Substitutions in a minibinder for an AraC effector-binding domain-containing protein

The target is an AraC effector-binding domain-containing protein from Paenibacillaceae.

Target sequence: MTCEIVTRTFILDGIRKECLFKDFPTAISSVKAEFADRTQGISSEADTELIFYRTTDEELHPERHENFYYGRLVNGDSELAEGLERIRITEQKFVSTVYRGIIEDIWKGYQAINEYLKEHSLQKDSSSVVVELYDQRFNPEFADSEMEIYMPIKV

Starting binder sequence: VREQFEAFQEEYFEMMENGPTYDEMLDFIKEYMDFFKANKDALAEEDPELLQEMKQMAYMLALTAFQLNN

Backbone model:
């Protein structure tokens, strides 16, 4: 699994969720349903989905709140659907990898990034977001499924 | 299978209260994924709701490990 350093801009039209960490699996399912409802009648072209997670320096606690955004990658010229927010991450430096495998083994993608960070003495940028990118390569039931992980790093 | 899954869930939350290291979380994830892979095909037919809960836990564990490595 190959990691690389890239600088990239992401624009997401989507929904912000805040939940207790223990409620995260339910929140993910709920936000996907809500997003589908709010984007009904919008073009059915092939879409790239994004999830943004905050990195944090705070000690993990079982009762902590998690913040994430779920939505669609856009180029910024499109009309914003009612009830959505447009979130822009501008020219952020990332370590990125393409994770190949069943989605339940996604921890291997994060592990590869963490090993790359250690090997190159890079630090996560906790003021930004981790990006997960899902496009037509993503087939969660298959071992040849692909998705992308972008870990923000300090300059 | 559900009893074993619930035991993994209890262990996870107990670990989080005690503040696990990244390596401890990775070891836990590897054990959990062995359990998941051993059961996922049977559960797809026998108990798809439990399978879905187990898939969601795998995702939560990956996020936990990522957050611990600072």

However plausible, the structures and binding effects described here are computed predictions, not measurements.

1. Problem: Binder Q56, in helix 3, rests against target P25. In which direction does Q to A at position 56 push predicted binding? Solution: Upward, and this variant becomes the incumbent. Alanine still touches P25, so a long polar side chain seems unnecessary here, though the contacts leave the gain unexplained.

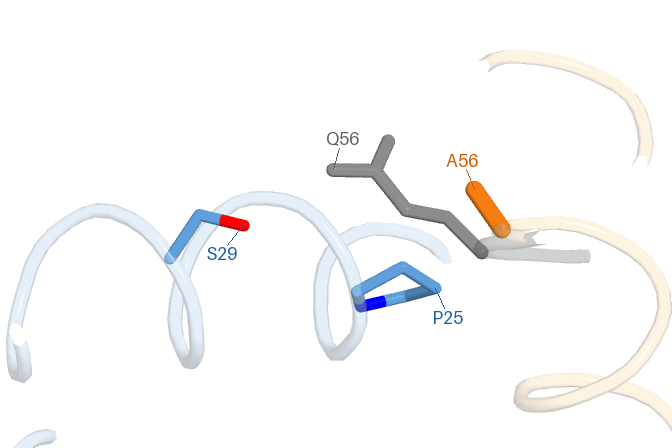
Q to A at position 56 near target P25 and S29, with the old side chain gray, the new one orange and target residues blue. In every panel, a dashed line is a polar contact in that particular model; the description keeps to bonds found in a majority of the models.

2. Problem: Binder M16, in helix 1, contacts target L60 and P62, while the binder's terminal N70 contacts target K118. Categorise M to N at position 16 with N to Y at position 70: affinity-enhancing, affinity-reducing or affinity-neutral? Solution: Affinity-reducing in the prediction, so the incumbent stays. Tyrosine keeps K118, but asparagine loses P62. A polar group may suit that nonpolar patch poorly, although either substitution could be responsible.

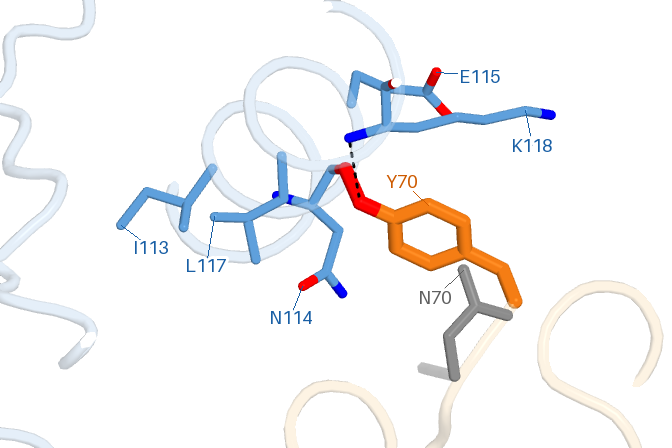
N to Y at position 70, near target N114, L117 and K118.

3. Problem: Binder F66, in helix 3, lies against target T55, Y110, V130 and M151, and its backbone hydrogen-bonds to K124. Would you keep or drop F to M at position 66? Solution: Keep it; predicted binding improves greatly, making this the incumbent. Methionine retains Y110, V130 and the backbone bond, trading T55 and M151 for target Y53. A slim, flexible chain probably fits this pocket better than a rigid ring.

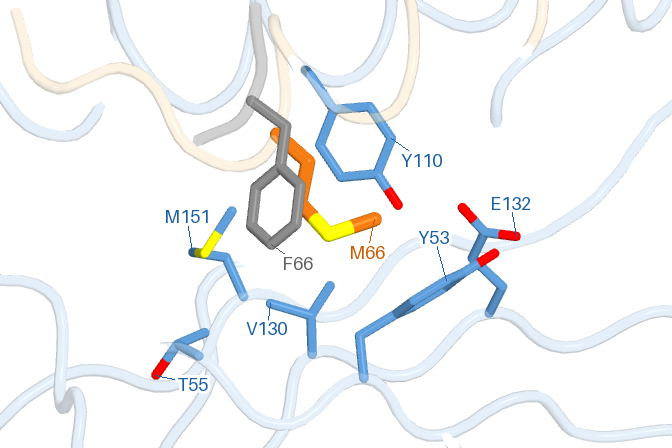
F to M at position 66, among target Y53, Y110, V130 and M151.

4. Problem: In helix 3, binder M60 touches target F21 and P25, while binder A65 touches target W107 and makes a backbone hydrogen bond to N114. Is M to L at position 60 with A to L at position 65 expected to increase affinity? Solution: Yes, an increase is expected, and both enter the incumbent. Position 60 now meets target F21 and K22; position 65 reaches target Y110 and Q111, keeping its backbone bond. Burying more nonpolar surface may help, but neither substitution can be credited alone.

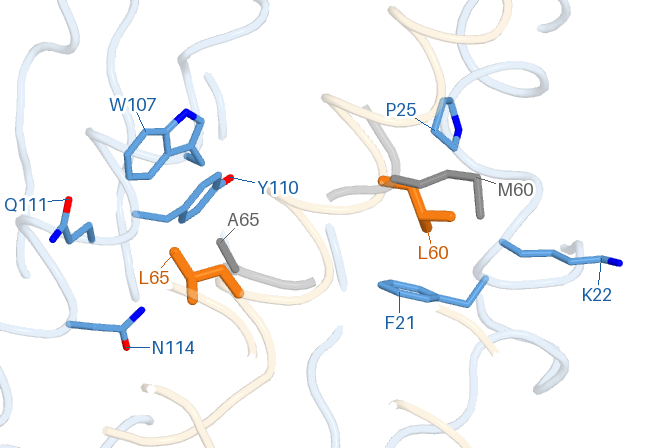
M to L at position 60 and A to L at position 65, with target F21, K22, Y110 and Q111.

5. Problem: Binder Q67, ending helix 3, contacts target F21 and L60 and hydrogen-bonds to the backbone of R54 and T56. Would Q to I at position 67 be a step backward? Solution: No, predicted binding stands still, and the incumbent remains. Isoleucine touches target F21, L60 and R64, perhaps offsetting the lost hydrogen bonds with added packing.

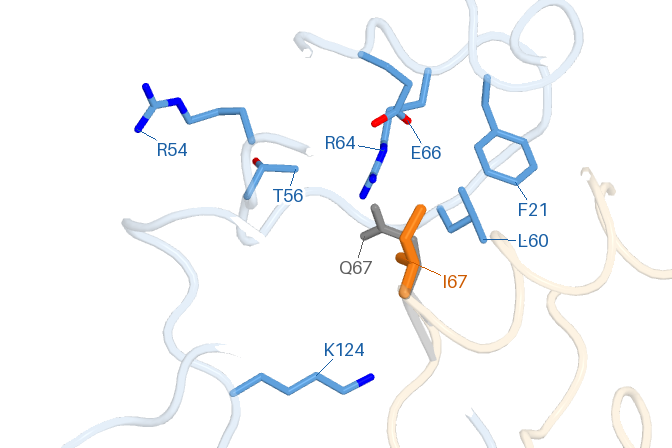
Q to I at position 67, near target F21, L60 and R64.

6. Problem: Binder Y22, in helix 2, touches target N114, and binder A62, in helix 3, sits against target I106 and W107. Which way does Y to Q at position 22 with A to L at position 62 push predicted binding? Solution: Steeply downward, so neither is carried forward. Glutamine hydrogen-bonds to N114, and leucine adds target Y110. Despite these extra contacts, leucine may crowd a space sized for alanine; losing the tyrosine ring could also contribute.

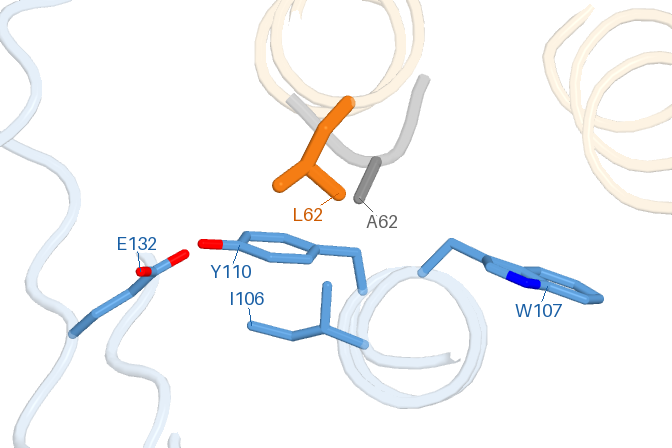
A to L at position 62, beside target I106, W107 and Y110.

7. Problem: Binder L63, in helix 3, faces the target's aromatic F21, F24 and Y53. Is L to H at position 63 affinity-enhancing, affinity-reducing or affinity-neutral? Solution: Affinity-neutral as modelled, leaving the incumbent in place. Histidine keeps all three contacts and hydrogen-bonds to target E66, which may just repay the cost of burying a polar ring.

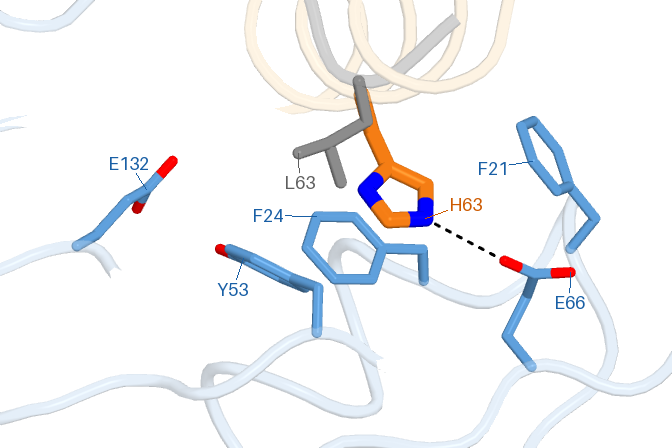
L to H at position 63, with target F21, F24, Y53 and E66.

8. Problem: Binder M16 touches target L60 and P62. Binder Y59, in helix 3, contacts target P25, I28 and I106 and hydrogen-bonds to Y53 and E132. Would you keep or drop M to V at position 16 with Y to I at position 59? Solution: Either way; predicted binding hardly shifts, and the incumbent stays. Valine adds target H61, while isoleucine touches only target I103. The contacts do not explain why losing the tyrosine network is tolerated, and the substitutions might offset each other.

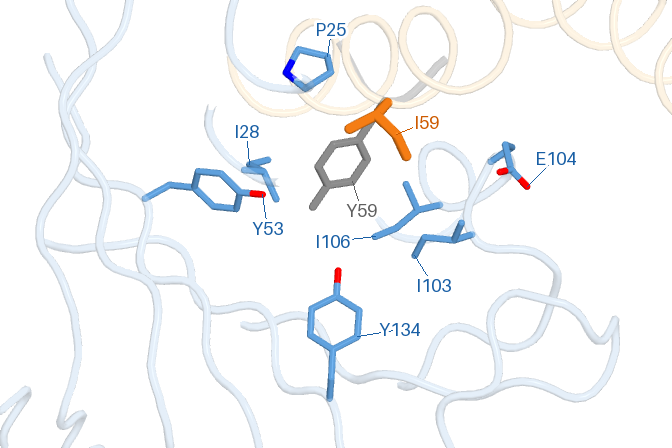
Y to I at position 59, near target P25, Y53, I103 and I106.

9. Problem: Binder L65 contacts target Y110 and Q111, and binder M66 contacts target Y53, Y110 and V130. Is L to W at position 65 with M to W at position 66 expected to increase affinity? Solution: No; a large decrease is expected, and both are dropped. Position 65 loses its backbone bond to target N114, while position 66 exchanges Y53 for target M151. Two adjacent tryptophans are probably too bulky, though their separate effects are unknown.

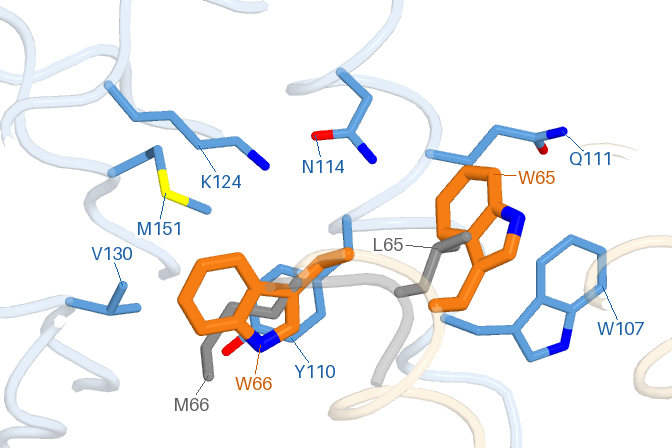
L to W at position 65 and M to W at position 66, with target Y110, Q111, V130 and M151.

10. Problem: Binder K37, in helix 2, forms a salt bridge with target D105 but lies near the target's positive K108. Would K to H at position 37 set the binder back? Solution: No, predicted binding stays level, so lysine remains. Histidine touches and hydrogen-bonds to D105. Losing attraction and repulsion together may roughly balance out.

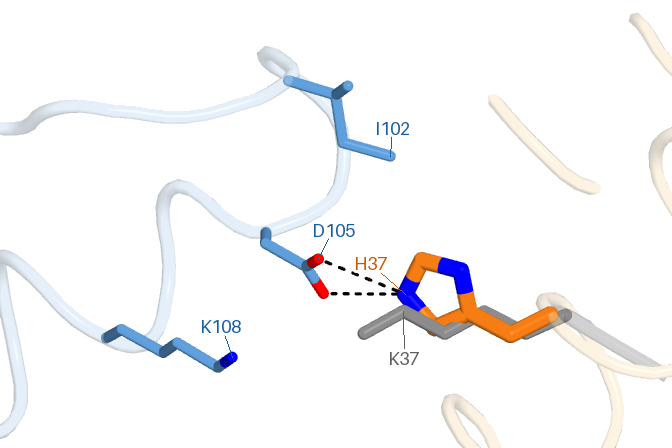
K to H at position 37, near target D105 and K108.

11. Problem: Binder F36, in helix 2, touches target E104, while binder Q67 contacts target F21, L60 and the backbone of R54 and T56. Where does F to Y at position 36 with Q to M at position 67 move predicted binding? Solution: Essentially nowhere, and the incumbent holds. Tyrosine keeps E104. Methionine gives up the hydrogen bonds but adds target F24, possibly an even exchange.

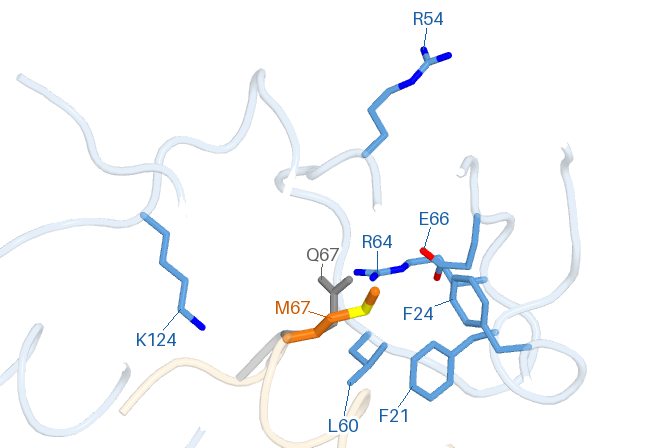
Q to M at position 67, beside target F21, F24 and L60.

12. Problem: Binder L63 nestles against target F21, F24 and Y53. Does L to I at position 63 count as affinity-enhancing, affinity-reducing or affinity-neutral? Solution: It is computed to be affinity-neutral, and leucine stays. Isoleucine meets the same three rings, suggesting that this aromatic patch tolerates different branching.

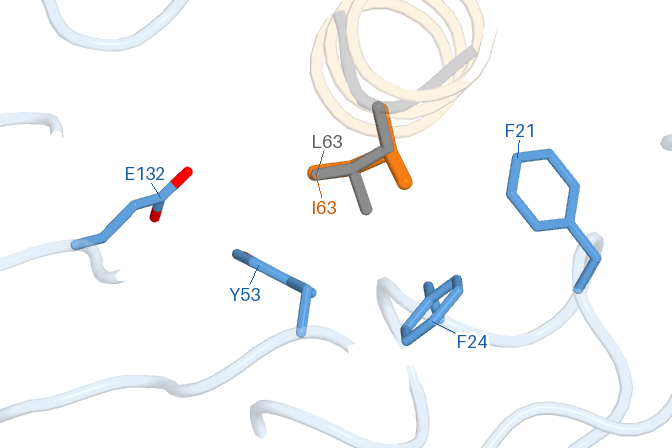
L to I at position 63, with target F21, F24 and Y53.

13. Problem: Binder Y12, in helix 1, leans on target P62. Would you keep or drop Y to W at position 12? Solution: Either would do; modelled binding is similar, so the incumbent continues. Tryptophan adds target F21 and K22, but binder F13 loses K22 and binder E17 loses target H61. These shifts may cancel.

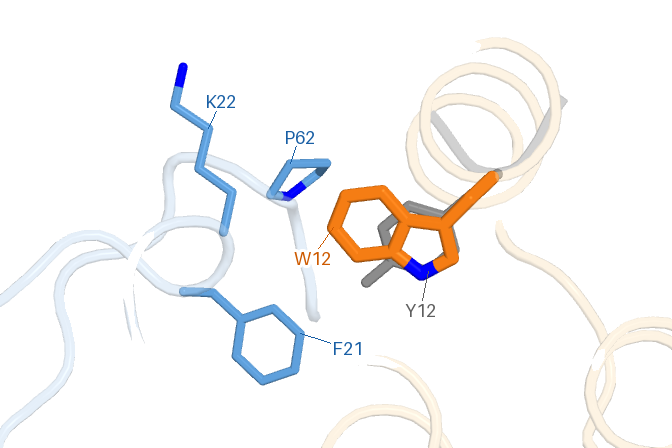
Y to W at position 12, near target F21, K22 and P62.

14. Problem: Binder Q67 touches target F21 and L60 and bonds to the backbone of R54 and T56. Is Q to H at position 67 expected to raise affinity? Solution: No; little change is expected, and glutamine stays. Histidine retains F21 and L60 and hydrogen-bonds to target R64 instead, so the exact polar partner appears unimportant.

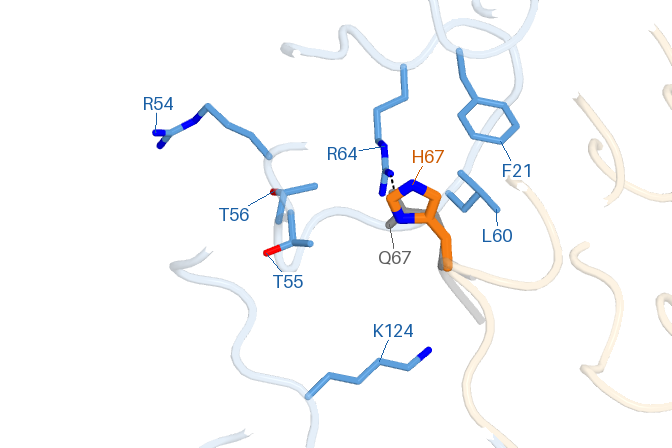
Q to H at position 67, with target F21, L60 and R64.

15. Problem: In the incumbent, binder A56 only grazes target P25. Would A to Q at position 56 be a step backward? Solution: No, the prediction is more like standing still, and alanine remains. Glutamine lies against P25 again. Alanine's earlier advantage may depend on neighbouring residues that have since changed.

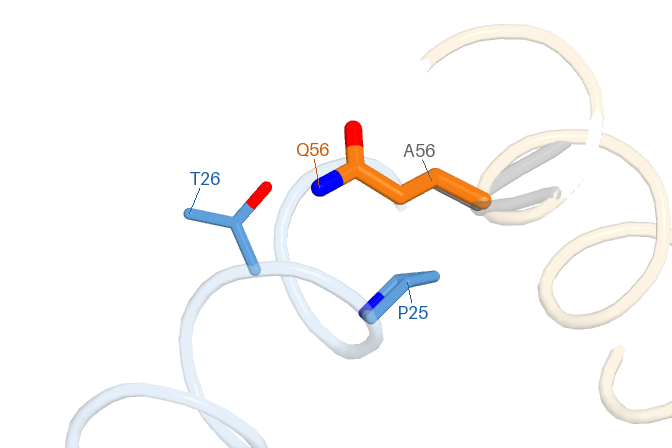
A to Q at position 56, beside target P25 and T26.

16. Problem: Binder K55, in helix 3, rests on target E104. In which direction does K to E at position 55 push predicted binding? Solution: It stays put, as does the incumbent. Glutamate still touches E104 despite their like charges, which solvent may screen.

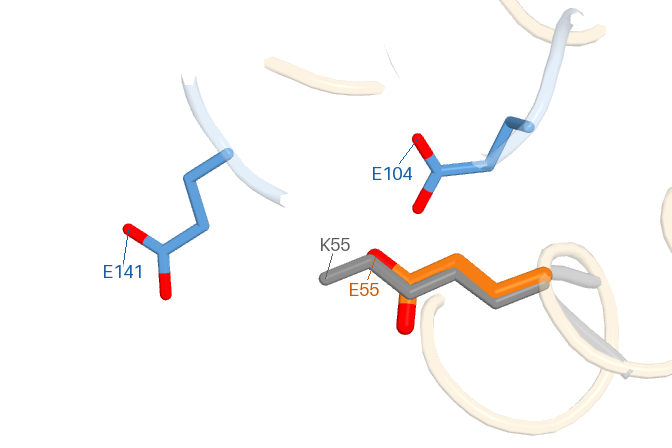
K to E at position 55, near target E104 and E141.

The best design overall is variant 4, which carries binder A56, L60, L65 and M66 and is predicted to bind far better than the start.

Final sequence: VREQFEAFQEEYFEMMENGPTYDEMLDFIKEYMDFFKANKDALAEEDPELLQEMKAMAYLLALTLMQLNN

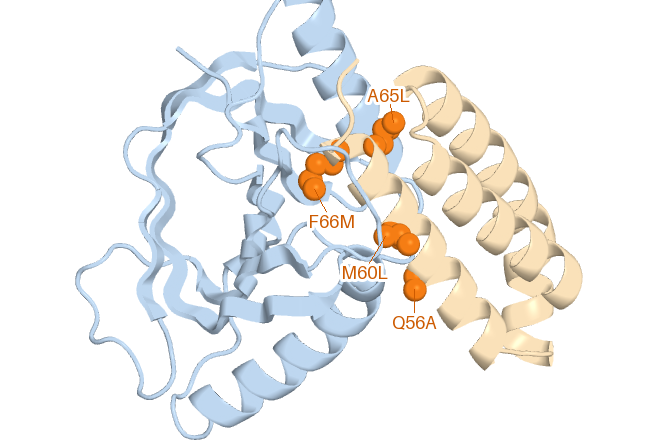
The final complex, with the target pale blue, the binder pale orange and side chains that differ from the start as orange spheres.

The predictions favor an interface carried by binder helix 3, supported by helix 2 around target E104 and W107 and by helix 1 at target L60 and P62. The clearest preference is for flexible, nonpolar methionine at binder position 66, against target Y53, Y110 and V130. Leucines at binder positions 60 and 65 are favored as a pair, and alanine at 56 helps in one background. Position 63 accepts leucine, isoleucine or histidine against the target's aromatic patch, and position 67 accepts polar or nonpolar side chains.

What to avoid is less certain, because every predicted loss involves two substitutions. The predictions favor keeping binder position 62 small with tyrosine at 22, keeping 16 nonpolar with asparagine at 70, and avoiding paired tryptophans at 65 and 66.